The starting design was an antibody Fv that lay across the β-strands of a DUF6265 domain-containing protein from Alteromonadales. All structures and binding effects here were computed, not measured.

Target: MGGSMMGAFKLVVEDQVQFYEIETISQVNDTLMFRLKHFNKDLTGWEEKDKTVDFKLVKVTDNKVYFNGLTLERINDNEINIYVAIEQEGNTTEEKFNYKRVE

Starting design: VH: QVQLVQSGAEVKKPGSSVKVSCKASGGSLRNYTVSWVRQAPGQGLEYLGEVLQMSGGANYNKKFKGRVTITADKSTSTAYMELSSLRSEDTAVYYCARAEFYYHYLIRYNDYWGQGTMVTVSS VL: DVVMTQSPLSLPVTLGQPASISCRSSQSLLGRNGIAELNWFQQRPGQSPRRLIYKVNFKSSGVPDRFSGSGSGTDFTLKISRVEAEDVGVYYCMQSDLFRWTFGQGTKLEIK

Numbering is sequential along each chain; binder residues carry VH or VL, and unprefixed residues are the target's. VH His104, in CDR-H3, reached Glu21, Val84 and Phe97. VH Asn31 and VH Met54 rested against Trp46, while VL met Leu11, Val13 and the polar stretch from Gln88 to Lys96.

## Variant 1

With VH asparagine 59 to proline and VH histidine 104 to tyrosine, the predicted grip was about as tight as the starting design's. VH Pro59 added contact with Glu14, while VH Tyr104 kept Val84 but lost Phe97 and the Glu21 hydrogen bond. Neither replacement was kept.

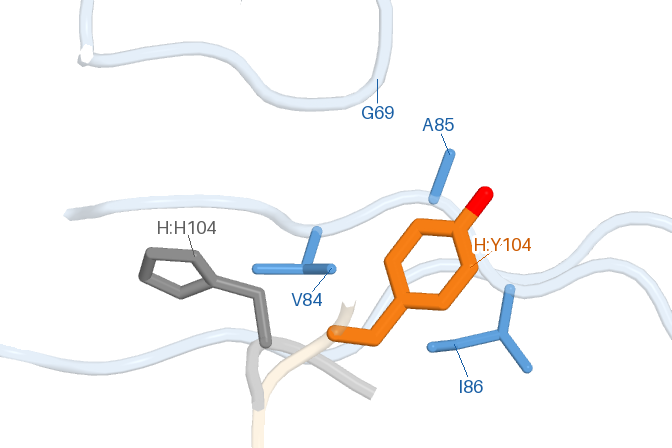
VH histidine 104 to tyrosine near Val84 and Ile86, overlaid on the new pose, with the old side chain gray, the new orange and target residues blue. Only one of the repeated predictions is pictured each time, with dashes for its possible hydrogen bonds; a bond that most other predictions lack is treated as absent in the text.

## Variant 2

For VH glycine 57 to isoleucine and VH asparagine 110 to glycine, predicted binding improved, and both were kept. VH Ile57 lay against Gln16 and Gln18, where glycine had only grazed the latter. VH 110 had no stable contact either way, so added packing was a plausible, unisolated cause.

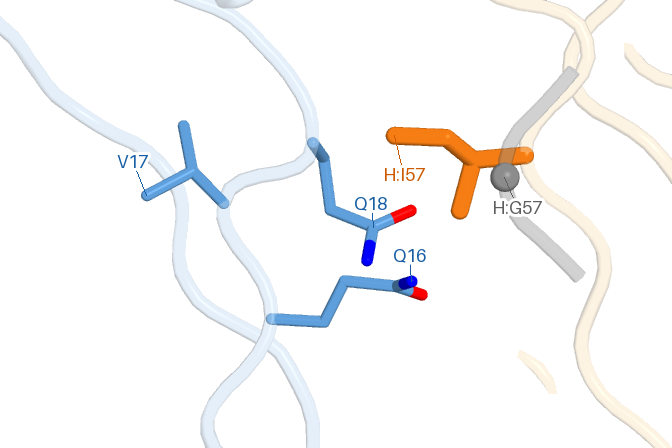
VH glycine 57 to isoleucine beside Gln16 and Gln18.

## Variant 3

With VH asparagine 31 to tyrosine, methionine 54 to arginine, histidine 104 to phenylalanine and tyrosine 105 to histidine, the modelled binder held the target more firmly. All four were carried forward.

The pose shifted. VH Phe104 gave up histidine's hydrogen bonds and entered a hydrophobic pocket suited to its nonpolar ring, lined by Phe34, Leu36, Leu70, Ile82, Val84, Phe97 and Tyr99. VH 105 left Leu11 and Phe19 and took over bonding to Tyr99 and, through its backbone, Glu21. VH Tyr31 gained a hydrogen bond to Glu47, and VH Arg54 one to the Trp46 backbone.

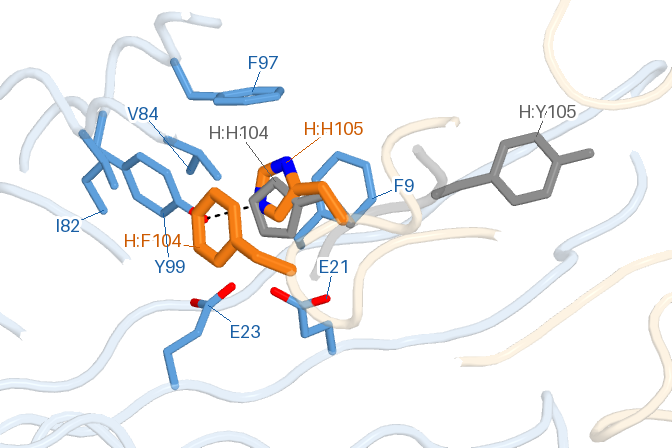
VH histidine 104 to phenylalanine and tyrosine 105 to histidine among Glu21, Phe97 and Tyr99.

## Variant 4

VH arginine 54 to glutamate with VL phenylalanine 58 to tyrosine was predicted to perform on par with the best design so far, which stayed. VH Glu54 lost the backbone bond but still lay against Trp46, and VL Tyr58 preserved the ring's contacts with Asn91 and Thr93.

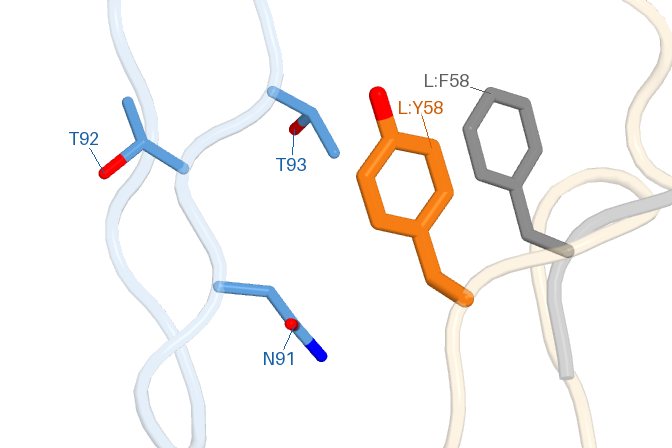
VL phenylalanine 58 to tyrosine beside Asn91 and Thr93.

## Variant 5

Modelling VH asparagine 59 to threonine, tyrosine 102 to tryptophan and phenylalanine 104 to glycine, plus VL tyrosine 54 to arginine, gave impaired binding; none was kept. In a shifted pose, VH Gly104 left the pocket empty and VH 102 moved from Val84 to Phe55. VL Arg54 traded bonds to Gln88 and Asn91 for a Glu95 salt bridge. Any of these could have contributed.

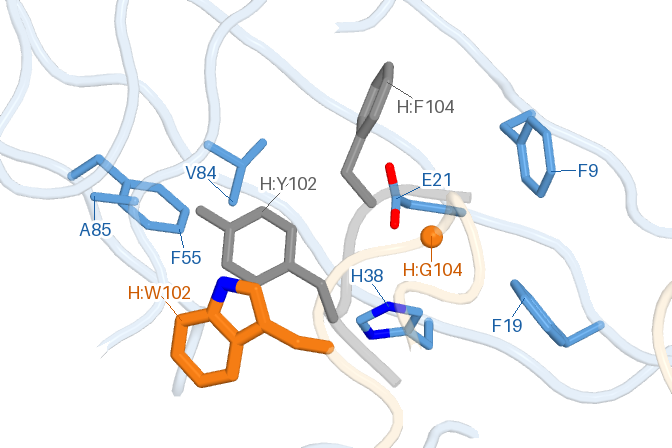
VH phenylalanine 104 to glycine and tyrosine 102 to tryptophan near His38 and Phe55, overlaid on the new pose.

## Variant 6

Introducing VH arginine 54 to isoleucine, tyrosine 103 to glycine, histidine 105 to serine and leucine 106 to phenylalanine left predicted affinity about unchanged, and the set was dropped. VH Ser105 lost histidine's aromatic packing, and VH 106 moved from Phe19 and Trp46 to Leu11. VH Phe101 took over those vacated contacts, perhaps compensating.

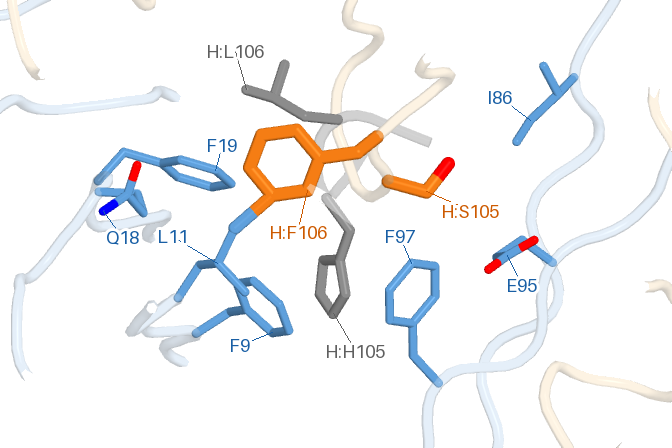
VH histidine 105 to serine and leucine 106 to phenylalanine near Leu11, Phe19 and Phe97.

## Variant 7

Once VH serine 55 to tyrosine, VH isoleucine 107 to valine, VL tyrosine 54 to aspartate and VL serine 60 to histidine were made, the predicted grip was far looser, and all were discarded. No reliable pose emerged to explain this. Shortening VH Ile107 may have weakened hydrophobic packing, and aspartate may have suited the acidic surroundings poorly.

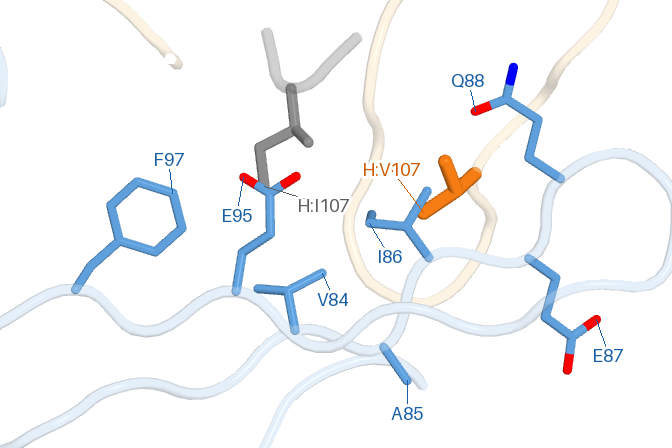
VH isoleucine 107 to valine near Val84, Ile86 and Phe97, overlaid on the earlier pose.

## Variant 8

For VH arginine 54 to isoleucine and tyrosine 103 to glycine, predicted binding improved, and both were kept. VH Ile54 still met Trp46, and VH Gly103 retained the backbone bond to His38 while losing Val53. These contacts did not explain the gain, but the comparison suggested that variant 6's additional replacements at VH 105 and 106 were jointly costly.

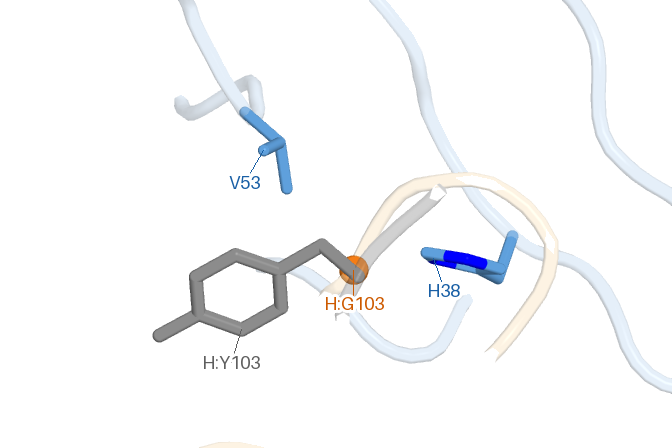
VH tyrosine 103 to glycine beside His38 and Val53.

## Variant 9

With VH isoleucine 54 to tyrosine, serine 55 to glutamate and tyrosine 109 to threonine, plus VL asparagine 33 to histidine, the modelled binder held far less firmly. VH 54 and 55 both left Trp46, and VH Glu55, though bonded to Asn40, approached the like-charged Asp42. VL His33 lost the Glu95 hydrogen bond. None was retained.

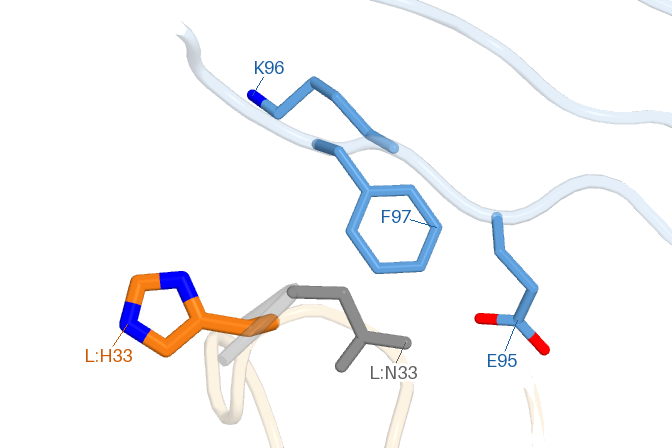
VL asparagine 33 to histidine near Glu95, Lys96 and Phe97.

## Variant 10

VH isoleucine 54 to arginine, tyrosine 102 to asparagine and glycine 103 to proline, with VL arginine 32 to lysine, was predicted to outperform the best design so far and succeeded it. VH Arg54 regained the Trp46 backbone bond, VH Asn102 kept Ile86, and VL Lys32 stayed on Phe9. VH Pro103 held His38 and added Val53; its ring may also have steadied the loop.

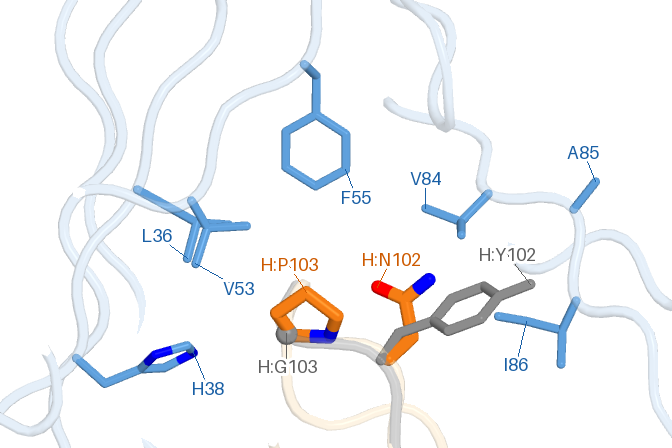
VH tyrosine 102 to asparagine and glycine 103 to proline near His38, Val53 and Ile86.

## Variant 11

Modelling VH leucine 52 to isoleucine and serine 55 to glycine gave essentially unaltered binding, and neither was adopted. VH Ile52 met Trp46 as leucine had, while VH Gly55 exchanged Trp46 packing for a backbone bond to Asn40, apparently an even trade.

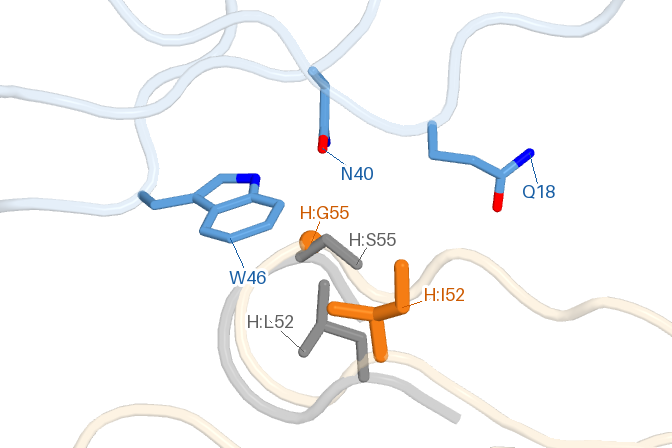
VH serine 55 to glycine and leucine 52 to isoleucine near Asn40 and Trp46.

## Variant 12

Introducing VH proline 103 to asparagine and VL lysine 32 to isoleucine greatly decreased predicted affinity, so both were dropped. VH Asn103 kept proline's contacts, whereas VL Ile32 lost Phe9, and the salt bridge from VH Lys62 to Glu14 disappeared. A more flexible CDR-H3 may have added to these losses.

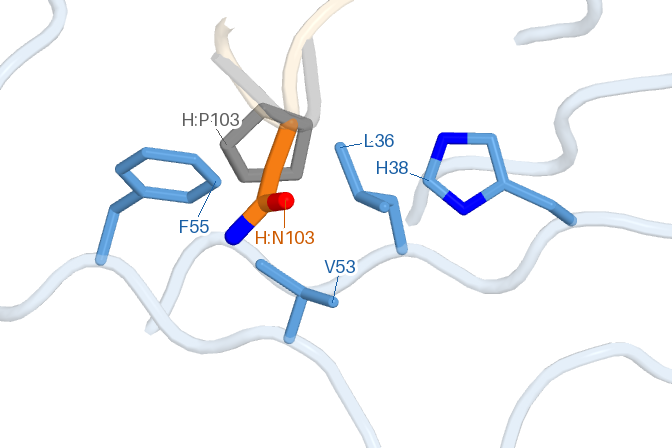
VH proline 103 to asparagine beside His38 and Val53.

## Variant 13

Once VH phenylalanine 104 to serine and VL lysine 32 to arginine were made, the predicted grip was about as tight as before; neither was kept. VH Ser104 retained only Val84 from the pocket, and VL 32 moved from Phe9 to Leu11. The contacts did not explain this tolerance, which cautioned against blaming variant 5 on the empty pocket alone.

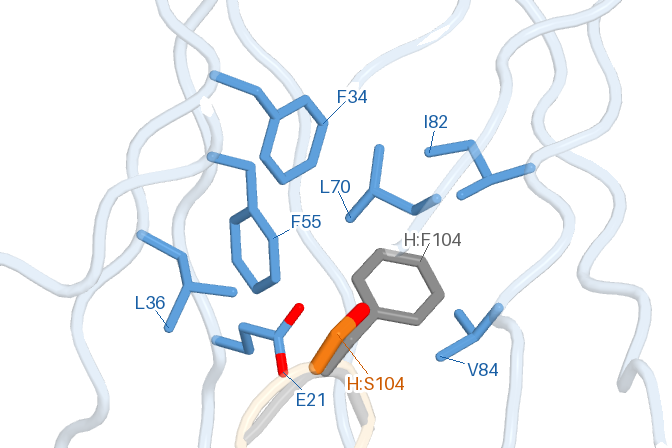
VH phenylalanine 104 to serine among Phe34, Leu36, Leu70 and Val84.

## Variant 14

For VL asparagine 33 to leucine and serine 60 to glycine, predicted binding deteriorated, and both were discarded. VL Leu33 lost Phe97 and the hydrogen bond to Glu95, and VL Gly60 lost the bond to Glu89. These carboxylates probably favored side chains able to donate hydrogen bonds.

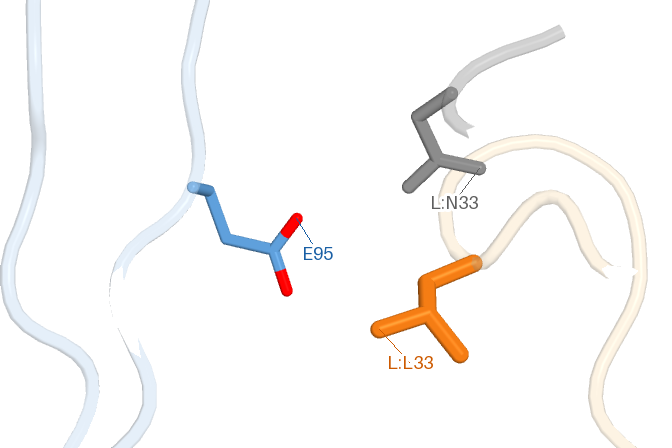
VL asparagine 33 to leucine beside Glu95, overlaid on the new pose.

## Variant 15

With VH arginine 54 to lysine, VH proline 103 to arginine, VL lysine 32 to arginine and VL phenylalanine 58 to arginine, the modelled hold was far weaker, and none was kept. VH Lys54 lost the Trp46 backbone bond, VL Arg32 only brushed Phe9, and VL Arg58 left Asn91. VH Arg103 added Phe55 but lacked proline's backbone restraint.

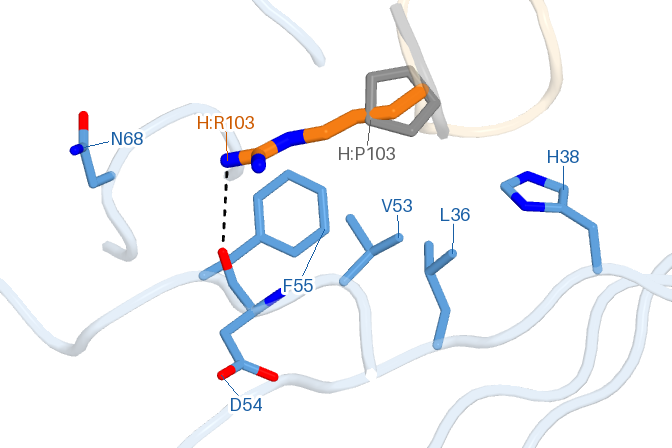
VH proline 103 to arginine near His38, Val53 and Phe55.

## Variant 16

VH leucine 52 to isoleucine, serine 55 to glycine and proline 103 to glycine, with VL phenylalanine 58 to tyrosine, was predicted to perform worse than the best design so far, which stayed. VH Gly103 lost Val53. Because the other replacements had appeared in neutral variants, removing proline was the likeliest cause.

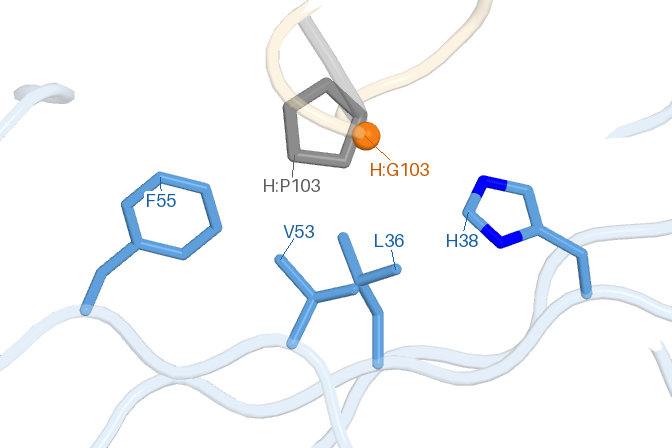
VH proline 103 to glycine beside His38 and Val53.

## Variant 17

Modelling VH asparagine 102 to proline and proline 103 to glycine gave severely impaired binding, and the pair was dropped. VH Pro102 only grazed Ile86, where asparagine had packed, and VH Gly103 again lost Val53. Proline apparently could not do the same job one position earlier.

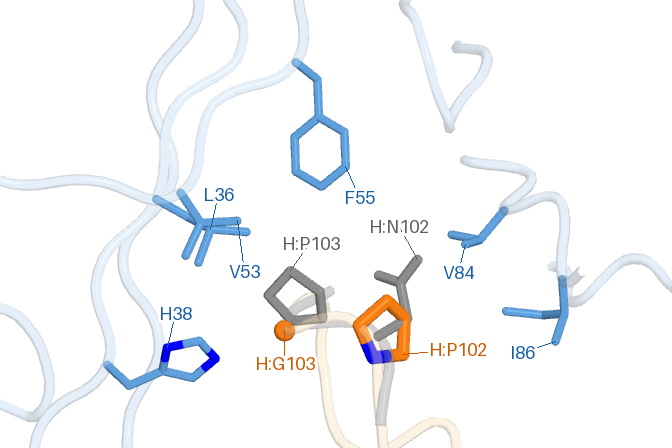
VH asparagine 102 to proline and proline 103 to glycine near Val53 and Ile86.

## The resulting design

Variant 10 was best overall, with far better predicted binding than the start. It carried VH Tyr31, Arg54, Ile57, Asn102, Pro103, Phe104, His105 and Gly110, plus VL Lys32.

Final design: VH: QVQLVQSGAEVKKPGSSVKVSCKASGGSLRYYTVSWVRQAPGQGLEYLGEVLQRSGIANYNKKFKGRVTITADKSTSTAYMELSSLRSEDTAVYYCARAEFNPFHLIRYGDYWGQGTMVTVSS VL: DVVMTQSPLSLPVTLGQPASISCRSSQSLLGKNGIAELNWFQQRPGQSPRRLIYKVNFKSSGVPDRFSGSGSGTDFTLKISRVEAEDVGVYYCMQSDLFRWTFGQGTKLEIK

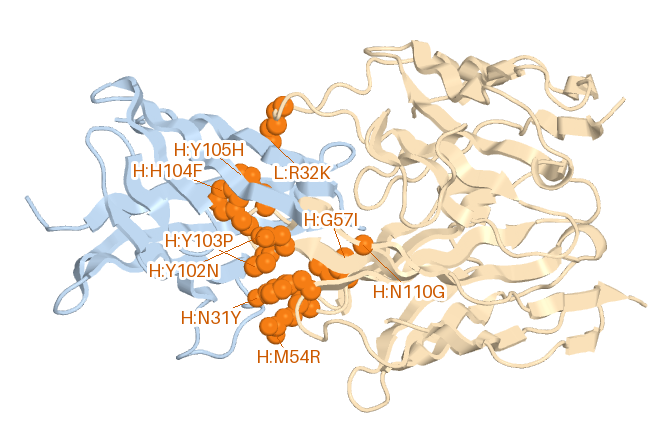
The final complex, with the target pale blue, the binder pale orange and side chains changed from the start as orange spheres.

The predictions favored a CDR-H3 with proline at VH 103 beside His38 and Val53, histidine at VH 105 against Phe97 and Tyr99, and aliphatic side chains at VH 106 and 107. Phenylalanine at VH 104 filled the hydrophobic pocket, although serine was tolerated in one pairing. Around Trp46, they favored tyrosine at VH 31 and a side chain at VH 54 that maintained packing, such as arginine or isoleucine.

On VL, they favored hydrogen-bond donors at 33 and 60 facing Glu95 and Glu89, aromatic rings at 54 and 58, and a basic residue at 32. The changes to avoid, each seen only in combination, were removing VH Pro103, stripping those VL donors, and placing acidic side chains at VH 55 or VL 54.